Reading a nanobody interface on a FlgD Ig-like domain

The starting design is a nanobody modelled against the strands and adjoining loops of a FlgD Ig-like domain-containing protein from unclassified Elusimicrobiota. Every structure here is computed, and every verdict on binding comes from those models rather than from measurement.

Target: MNYIASTLALSALLAAPASAAFKLTEVSPRVFSPREGNTAISRAWFRFSNPEGAEVTIRIFDINGRLVRRNLEYSGADMFWNGRDQGGALVKGGVYIYQIESGDKVLTGTVVVAI

Starting nanobody: EVQLVESGGGLVQAGGSLRLSCAASGSIAGALVVGWYRQAPGKQRVVVASIERDGGTFYSNSVKGRFTISRDNAKNTVYLQMNSLKPEDTAVYYCWLLENIGSLYWGQGTQVTVSS

Structure prediction before any mutation:
């Protein structure tokens, strides 16, 4: 009589890392020239993976911490900043701070406006 | 509050090199960005170079390829290596540190003069 060894298959039911959650993949160009006609260089583009469609808010601040733009707009799956403040006026050249919020995630970094 | 002290400025001939240092009184490792601005006489203060917390760097077009920003987090010091200097690089160079939104600190500045 053969014994049957019961092998408990430890299924890998542990969830994969939350790689399907929001992830910023690129901010480019980091230096952009708002007066150029080509939107590839006249805007800062924010590219991310967002397979669950979570809300994404991107704010722009100047180096003194003053709010410049409350929320950026989509173009397709990406968001962008065209170097204009909330009222549509072109900002001064220099370093600006972006803040990205999505769920519990808050990311910050910088972009540069070349005038 | 963070204090920033620049050093390494001076007079140099065109084509020469200088290395600026910025010593911070506190940790720079957690700051959003640290970097350098410069102000030529009668002109606005303009960005030169910066380095983000994650190591990402930026250079203005006028200095790209000639200047290199770096940092030593253990020494709380930011460096600007300036090579192939031109008279147009003559300015007061300011170190700056953005700890977080609303927490910006400036150094007192160091003069760089490039003679033709």
């Amino acid at each position: 009589m053969n014994y049957i060894a019961s092998t408990l298959a430890l299924s890998a039911l542990l969830a994969a890392p939350a790689s399907a959650a929001f992830k910023l993949t690129e901010v480019s160009p980091r230096v952009f020239s708002p007066r150029e006609g080509n939107t590839a260089i006249s805007r800062a583009w924010f590219r991310f993976s967002n397979p669950e469609g979570a809300e994404v808010t991107i704010r722009i601040f100047d180096i003194n911490g003053r709010l410049v733009r409350r929320n950026l707009e989509y173009s397709g799956a990406d968001m962008f900043w065209n170097g204009r403040d909330q009222g549509g006026a072109l900002v001064k050249g220099g370093v600006y701070i972006y803040q990205i919020e999505s769920g519990d995630k808050v990311l910050t970094g910088t972009v540069v406006v070349a005038i | 509050e963070v204090q920033l002290v620049e050093s390494g400025g001076g007079l140099v001939q065109a084509g020469g090199s200088l290395r600026l240092s910025c010593a911070a009184s506190g940790s720079i490792a957690g700051a959003l960005v640290v970097g350098w601005y410069r102000q030529a006489p009668g002109k606005q203060r303009v960005v030169v170079a910066s380095i983000e917390r994650d190591g990402g760097t930026f250079y203005s077009n006028s200095v790209k390829g000639r200047f290199t920003i770096s940092r030593d987090n253990a020494k709380n010091t930011v460096y600007l290596q300036m090579n192939s200097l031109k008279p147009e690089d003559t300015a007061v160079y300011y170190c700056w540190l953005l700890e977080n939104i609303g927490s910006l600190y400036w150094g007192q500045g160091t003069q760089v003069t490039v003679s033709s």

Residues are numbered sequentially along each chain, not by an antibody scheme. In CDR1, binder L32 and V33 rest on target T108 and T110. In CDR2, E52 forms a salt bridge with target R30 and hydrogen-bonds to T110, while F58 covers target V31 and V112. In CDR3, W96 meets target V95, L98 meets I97, L104 meets I63, and I101 lies against F61, G65, I97 and Q99. From the framework, Y37 and V47 reach target V95, and W106 reaches I63.

Each round mutates the binder and compares it with the reference, the best design so far.

Round 1. Should we expect G56->R/F58->Y to boost binding? Prediction: yes, a boost is likely. In CDR2, G56 has no lasting contact, whereas R56 lies against target R30. Their charges are alike, but arginines can stack their flat ends, which may offset the repulsion. Y58 covers target V31 and V112 as F58 does. Neither mutation can be credited alone, and both enter the reference.

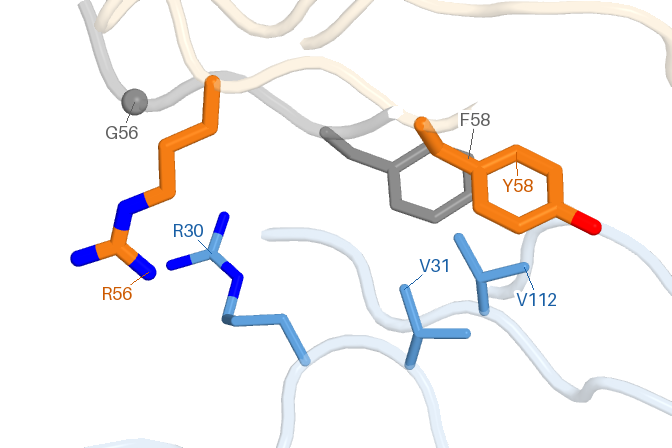
G56->R/F58->Y beside target R30, V31 and V112, with old side chains gray, new ones orange and target residues blue. Only one of the repeated predictions is pictured each time, with dashes for its possible hydrogen bonds; the text goes by what most predictions agree on, which may be fewer bonds.

Round 2. Does the S50->A/Y58->M variant outperform the reference at binding? Prediction: no, it underperforms badly, with no reliable bound arrangement. Binder S50 has no steady contact to lose, but M58 replaces the ring on target V31 and V112 with a flexible chain, a plausible cost. The reference stays.

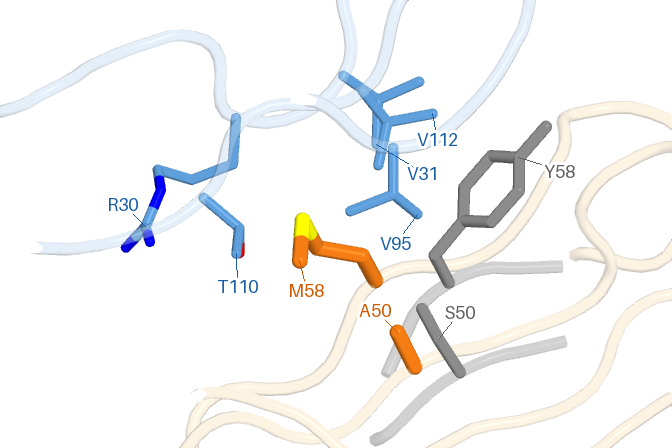
S50->A/Y58->M with target V31, T110 and V112.

Round 3. Does binding survive D54->N/Y58->F intact? Prediction: no, it weakens sharply, and the model cannot place the binder with confidence. F58 already fits target V31 and V112 in the starting design, so suspicion falls on N54. Although D54 has no steady contact here, its negative charge may help CDR2 sit near target R30. Both mutations are dropped.

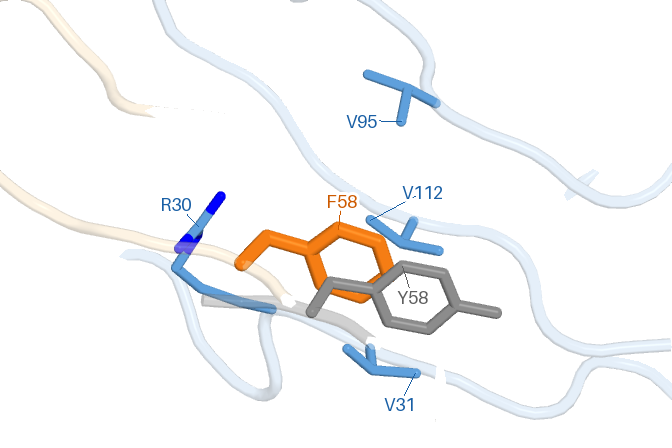
Y58->F with target R30, V31 and V112.

Round 4. What is the net effect on binding of L32->V/G102->V? Prediction: a large net loss, with no dependable pose. Valine shortens the side chain that reaches target T108. It also stiffens CDR3 at G102, which only grazes target G65. Either could be responsible, and neither is kept.

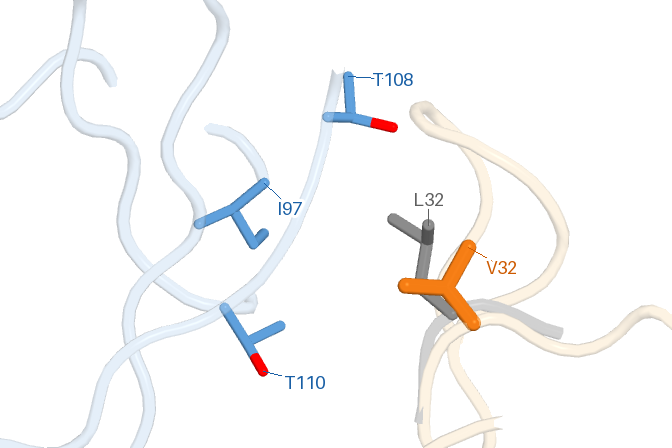
L32->V, overlaid on the reference pose, with target I97, T108 and T110.

Round 5. Should we expect V33->A/S50->A to boost binding? Prediction: yes, a gain is likely. A33 only brushes target T110, where V33 packs against it, and position 50 still has no steady contact. Elsewhere, binder Y58 gains a hydrogen bond to T110 and W106 leaves target I63. Smaller side chains may let the binder settle differently. This becomes the reference, and its tolerance of A50 points to M58 as the likelier trouble in round 2.

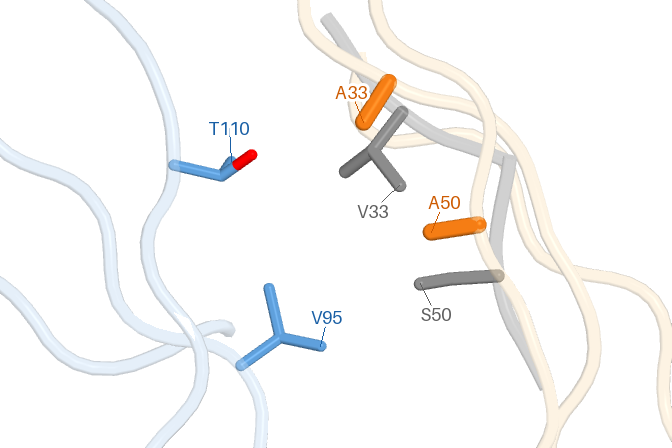
V33->A/S50->A with target V95 and T110.

Round 6. Does the L98->F/L104->V variant outperform the reference? Prediction: no, it binds far less well, and its placement is uncertain. These CDR3 leucines sit on target I97 and I63. The larger ring may crowd I97, or the shorter valine may fall short of I63. The leucines stay.

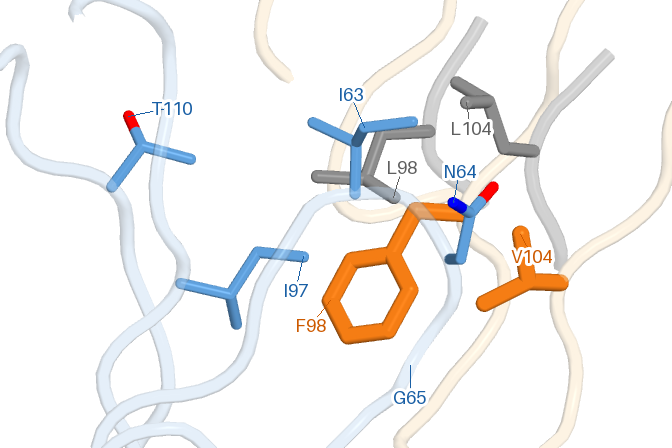
L98->F/L104->V with target I63, N64 and I97.

Round 7. Does binding survive E52->Y/L104->H intact? Prediction: no, it weakens greatly, leaving no trustworthy pose. Tyrosine cannot replace the salt bridge from E52 to target R30, and histidine puts a rigid ring where leucine meets target I63. The lost charge is a reasonable suspect, though it is not tested alone. The reference holds.

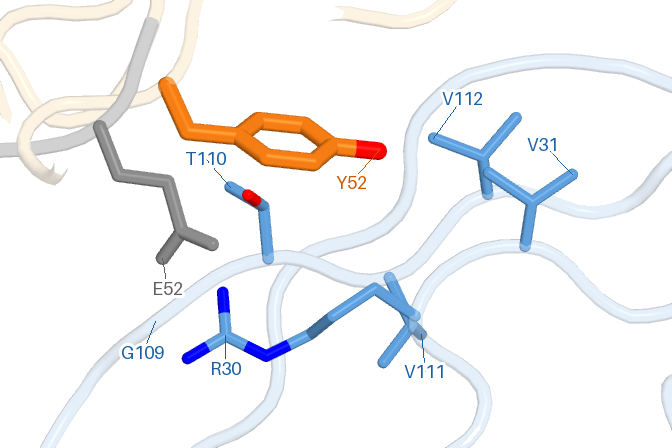
E52->Y with target R30, V31 and T110.

Round 8. What is the net effect of Y58->F/L104->Q? Prediction: a net gain in binding. Q104 still lies against target I63, and its amide adds hydrogen bonds to the I63 backbone and to N64, which suits a loop offering both greasy and polar surfaces. F58 gives up the bond to target T110 but still covers V31 and V112. Binder R53 gains a hydrogen bond to the target's T108 backbone, while Y37 loses its hold on V95. Both mutations are carried forward.

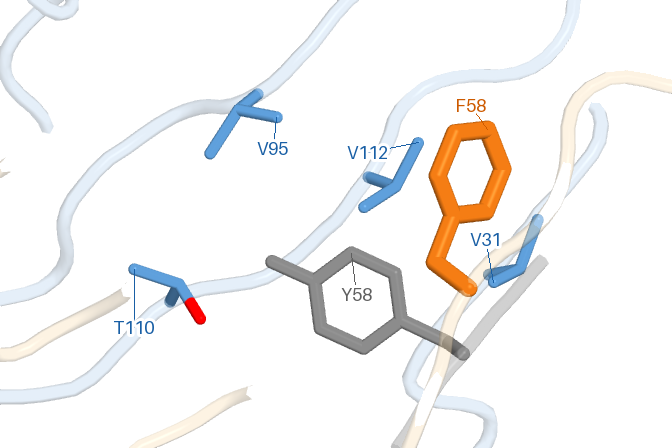
Y58->F with target V31, T110 and V112.

Round 9. Should we expect R56->S/G102->K to boost binding? Prediction: no, expect a steep decline. S56 hardly reaches target R30, K102 loses glycine's light touch on target N64 and G65, and binder R53 lets go of T108. Removing the like charge beside R30 does not help in this pairing, perhaps because arginine's packing goes with it. Neither mutation is kept.

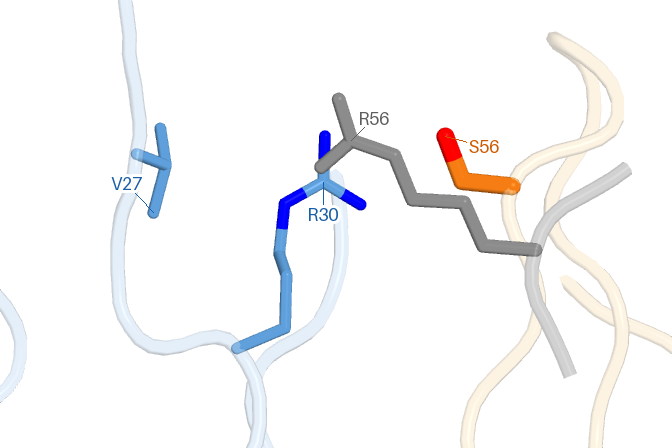
R56->S with target V27 and R30.

Round 10. Does the G102->L/Q104->M variant outperform the reference? Prediction: no, it falls far behind and finds no convincing pose. Methionine cannot reproduce glutamine's hydrogen bonds to target I63 and N64, and leucine adds bulk where glycine passes close to the same loop. The reference is unchanged.

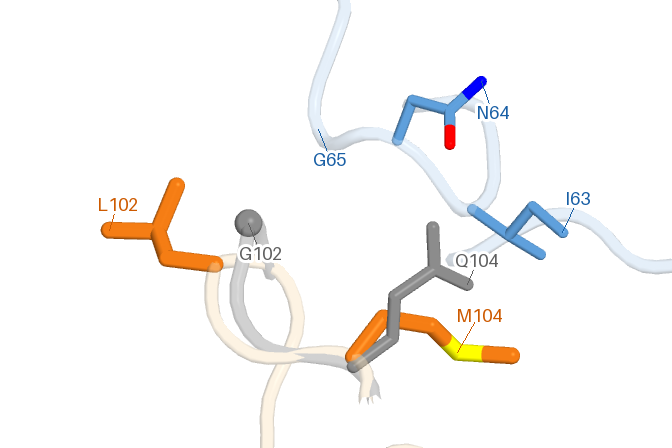
G102->L/Q104->M, overlaid on the reference pose, with target I63, N64 and G65.

Round 11. Does binding survive V34->M/Q104->L intact? Prediction: no, it weakens. Position 34 in CDR1 has no steady target contact either way. L104 packs against target I63 and N64 without hydrogen bonds, and binder R53 loses its bond to T108. Binder Y37 regains the target's V95 backbone and V47 meets G94, apparently without compensating. This supports the value of Q104, although M34 could act indirectly. The reference stays.

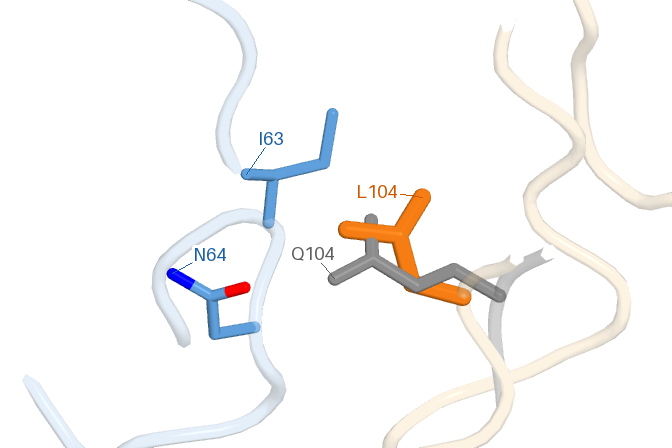
Q104->L with target I63 and N64.

Round 12. What is the net effect of L32->M/G102->D? Prediction: a heavy net loss, with no reliable placement. Methionine changes the shape resting on target T108, and aspartate brings charge next to target N64 and G65. Position 102 may need glycine's small size or flexibility, but each replacement has come with another mutation. Both are discarded.

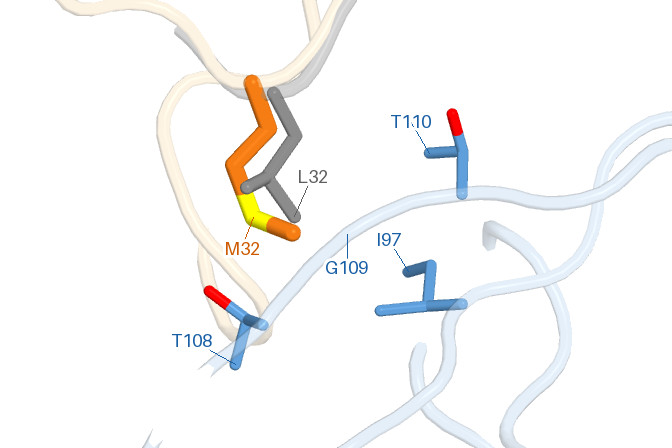
L32->M, overlaid on the reference pose, with target I97, T108 and T110.

Round 13. Should we expect E52->S/I101->M to boost binding? Prediction: no, expect a severe decline and an unresolved pose. Serine, like tyrosine earlier, removes the salt bridge to target R30. Methionine replaces the branched side chain nestled against target F61, I97 and Q99, so the blame cannot be divided. The reference holds.

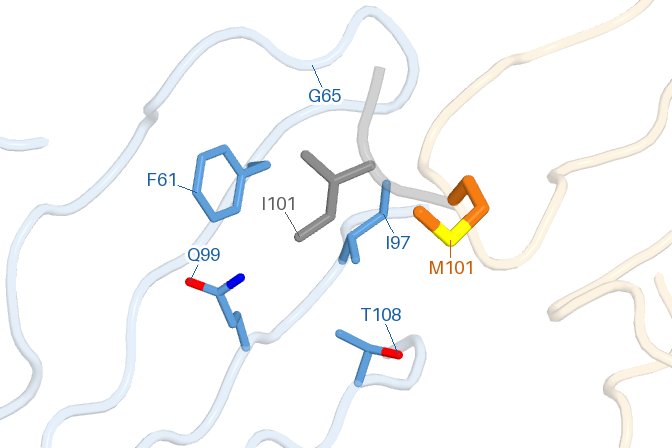
I101->M, overlaid on the reference pose, with target F61, I97 and Q99.

Round 14. Does the N100->G/Q104->K variant outperform the reference? Prediction: no, it underperforms by a wide margin. K104 keeps the packing on target I63 and a hydrogen bond to N64, but loses the bond to the I63 backbone. Binder Y37 and W96 also leave I63, with Y37 bonding to the V95 backbone instead. G100 still grazes target I97, loses asparagine's faint contact with T108, and may loosen CDR3. Neither is carried forward.

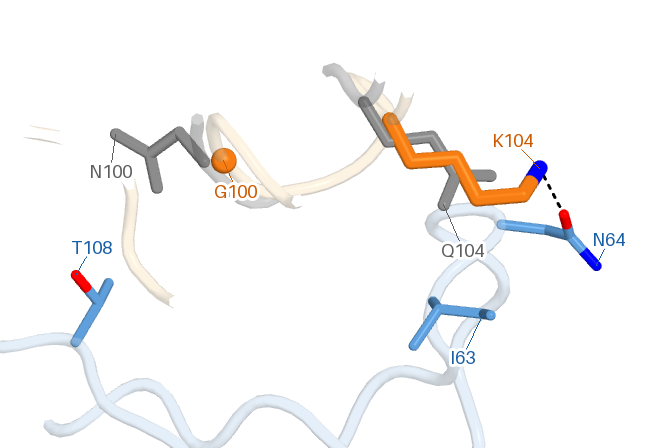
N100->G/Q104->K with target I63, N64 and T108.

Round 15. Does binding survive L32->I/N100->P intact? Prediction: no, it weakens drastically, and no credible pose emerges. Isoleucine moves the branch of the side chain on target T108. N100 only skims target I97 and T108, but proline could distort the loop just before binder I101. The reference stays.

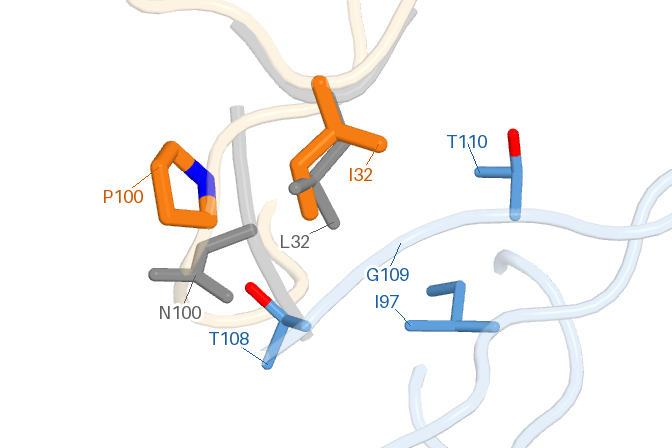
L32->I/N100->P, overlaid on the reference pose, with target I97, T108 and T110.

Round 16. What is the net effect of L32->V/F58->V? Prediction: a large net loss, without a settled pose. Both side chains shrink, probably leaving less cover for target T108 and for V31 and V112. Neither mutation is kept.

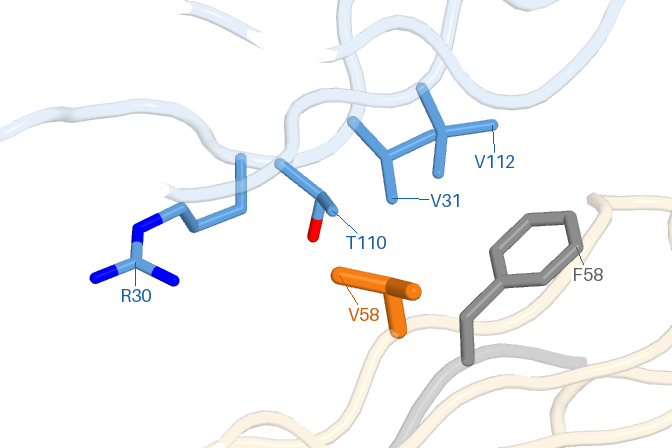
F58->V with target R30, V31 and V112.

The best design overall comes from round 8 and carries V33->A/S50->A/G56->R/L104->Q relative to the start. Its interface is modelled with confidence, and it is predicted to bind far better than the starting design.

Final nanobody: EVQLVESGGGLVQAGGSLRLSCAASGSIAGALAVGWYRQAPGKQRVVVAAIERDGRTFYSNSVKGRFTISRDNAKNTVYLQMNSLKPEDTAVYYCWLLENIGSQYWGQGTQVTVSS

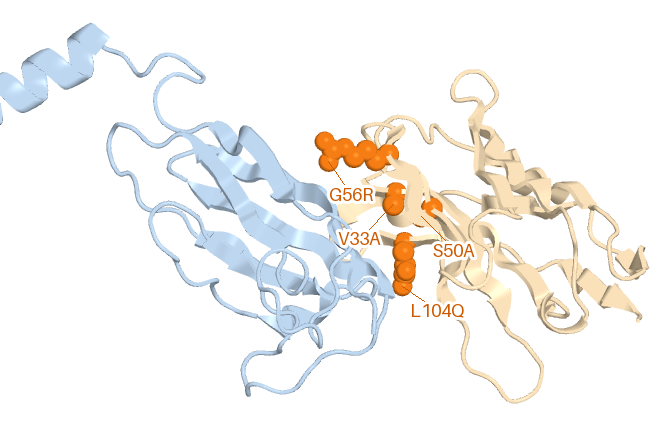
The final complex, with the target pale blue, the binder pale orange and side chains that differ from the start as orange spheres.

What does this target want? The predictions favor a hydrophobic center, with binder W96 on target I63 and V95, Y37 on I63, L98 on I97, and I101 on F61, I97 and Q99. Beside it they favor leucine at binder position 32 against target T108, whose backbone also bonds to R53, and an aromatic ring, F or Y, at 58 over target V31 and V112.

At the edges they favor polar partners. Binder E52 and D54 both form salt bridges with target R30 in the final model, with R56 packed alongside. Q104 both packs against and hydrogen-bonds to the target's I63 and N64 loop. Alanine suffices at binder positions 33 and 50.

The predictions discourage removing the acids near target R30, losing the ring at binder position 58, reshaping L32, and replacing G102, N100 or Q104. Because every round pairs mutations, these preferences are inferences about individual positions, and whether any of these designs really binds remains unknown.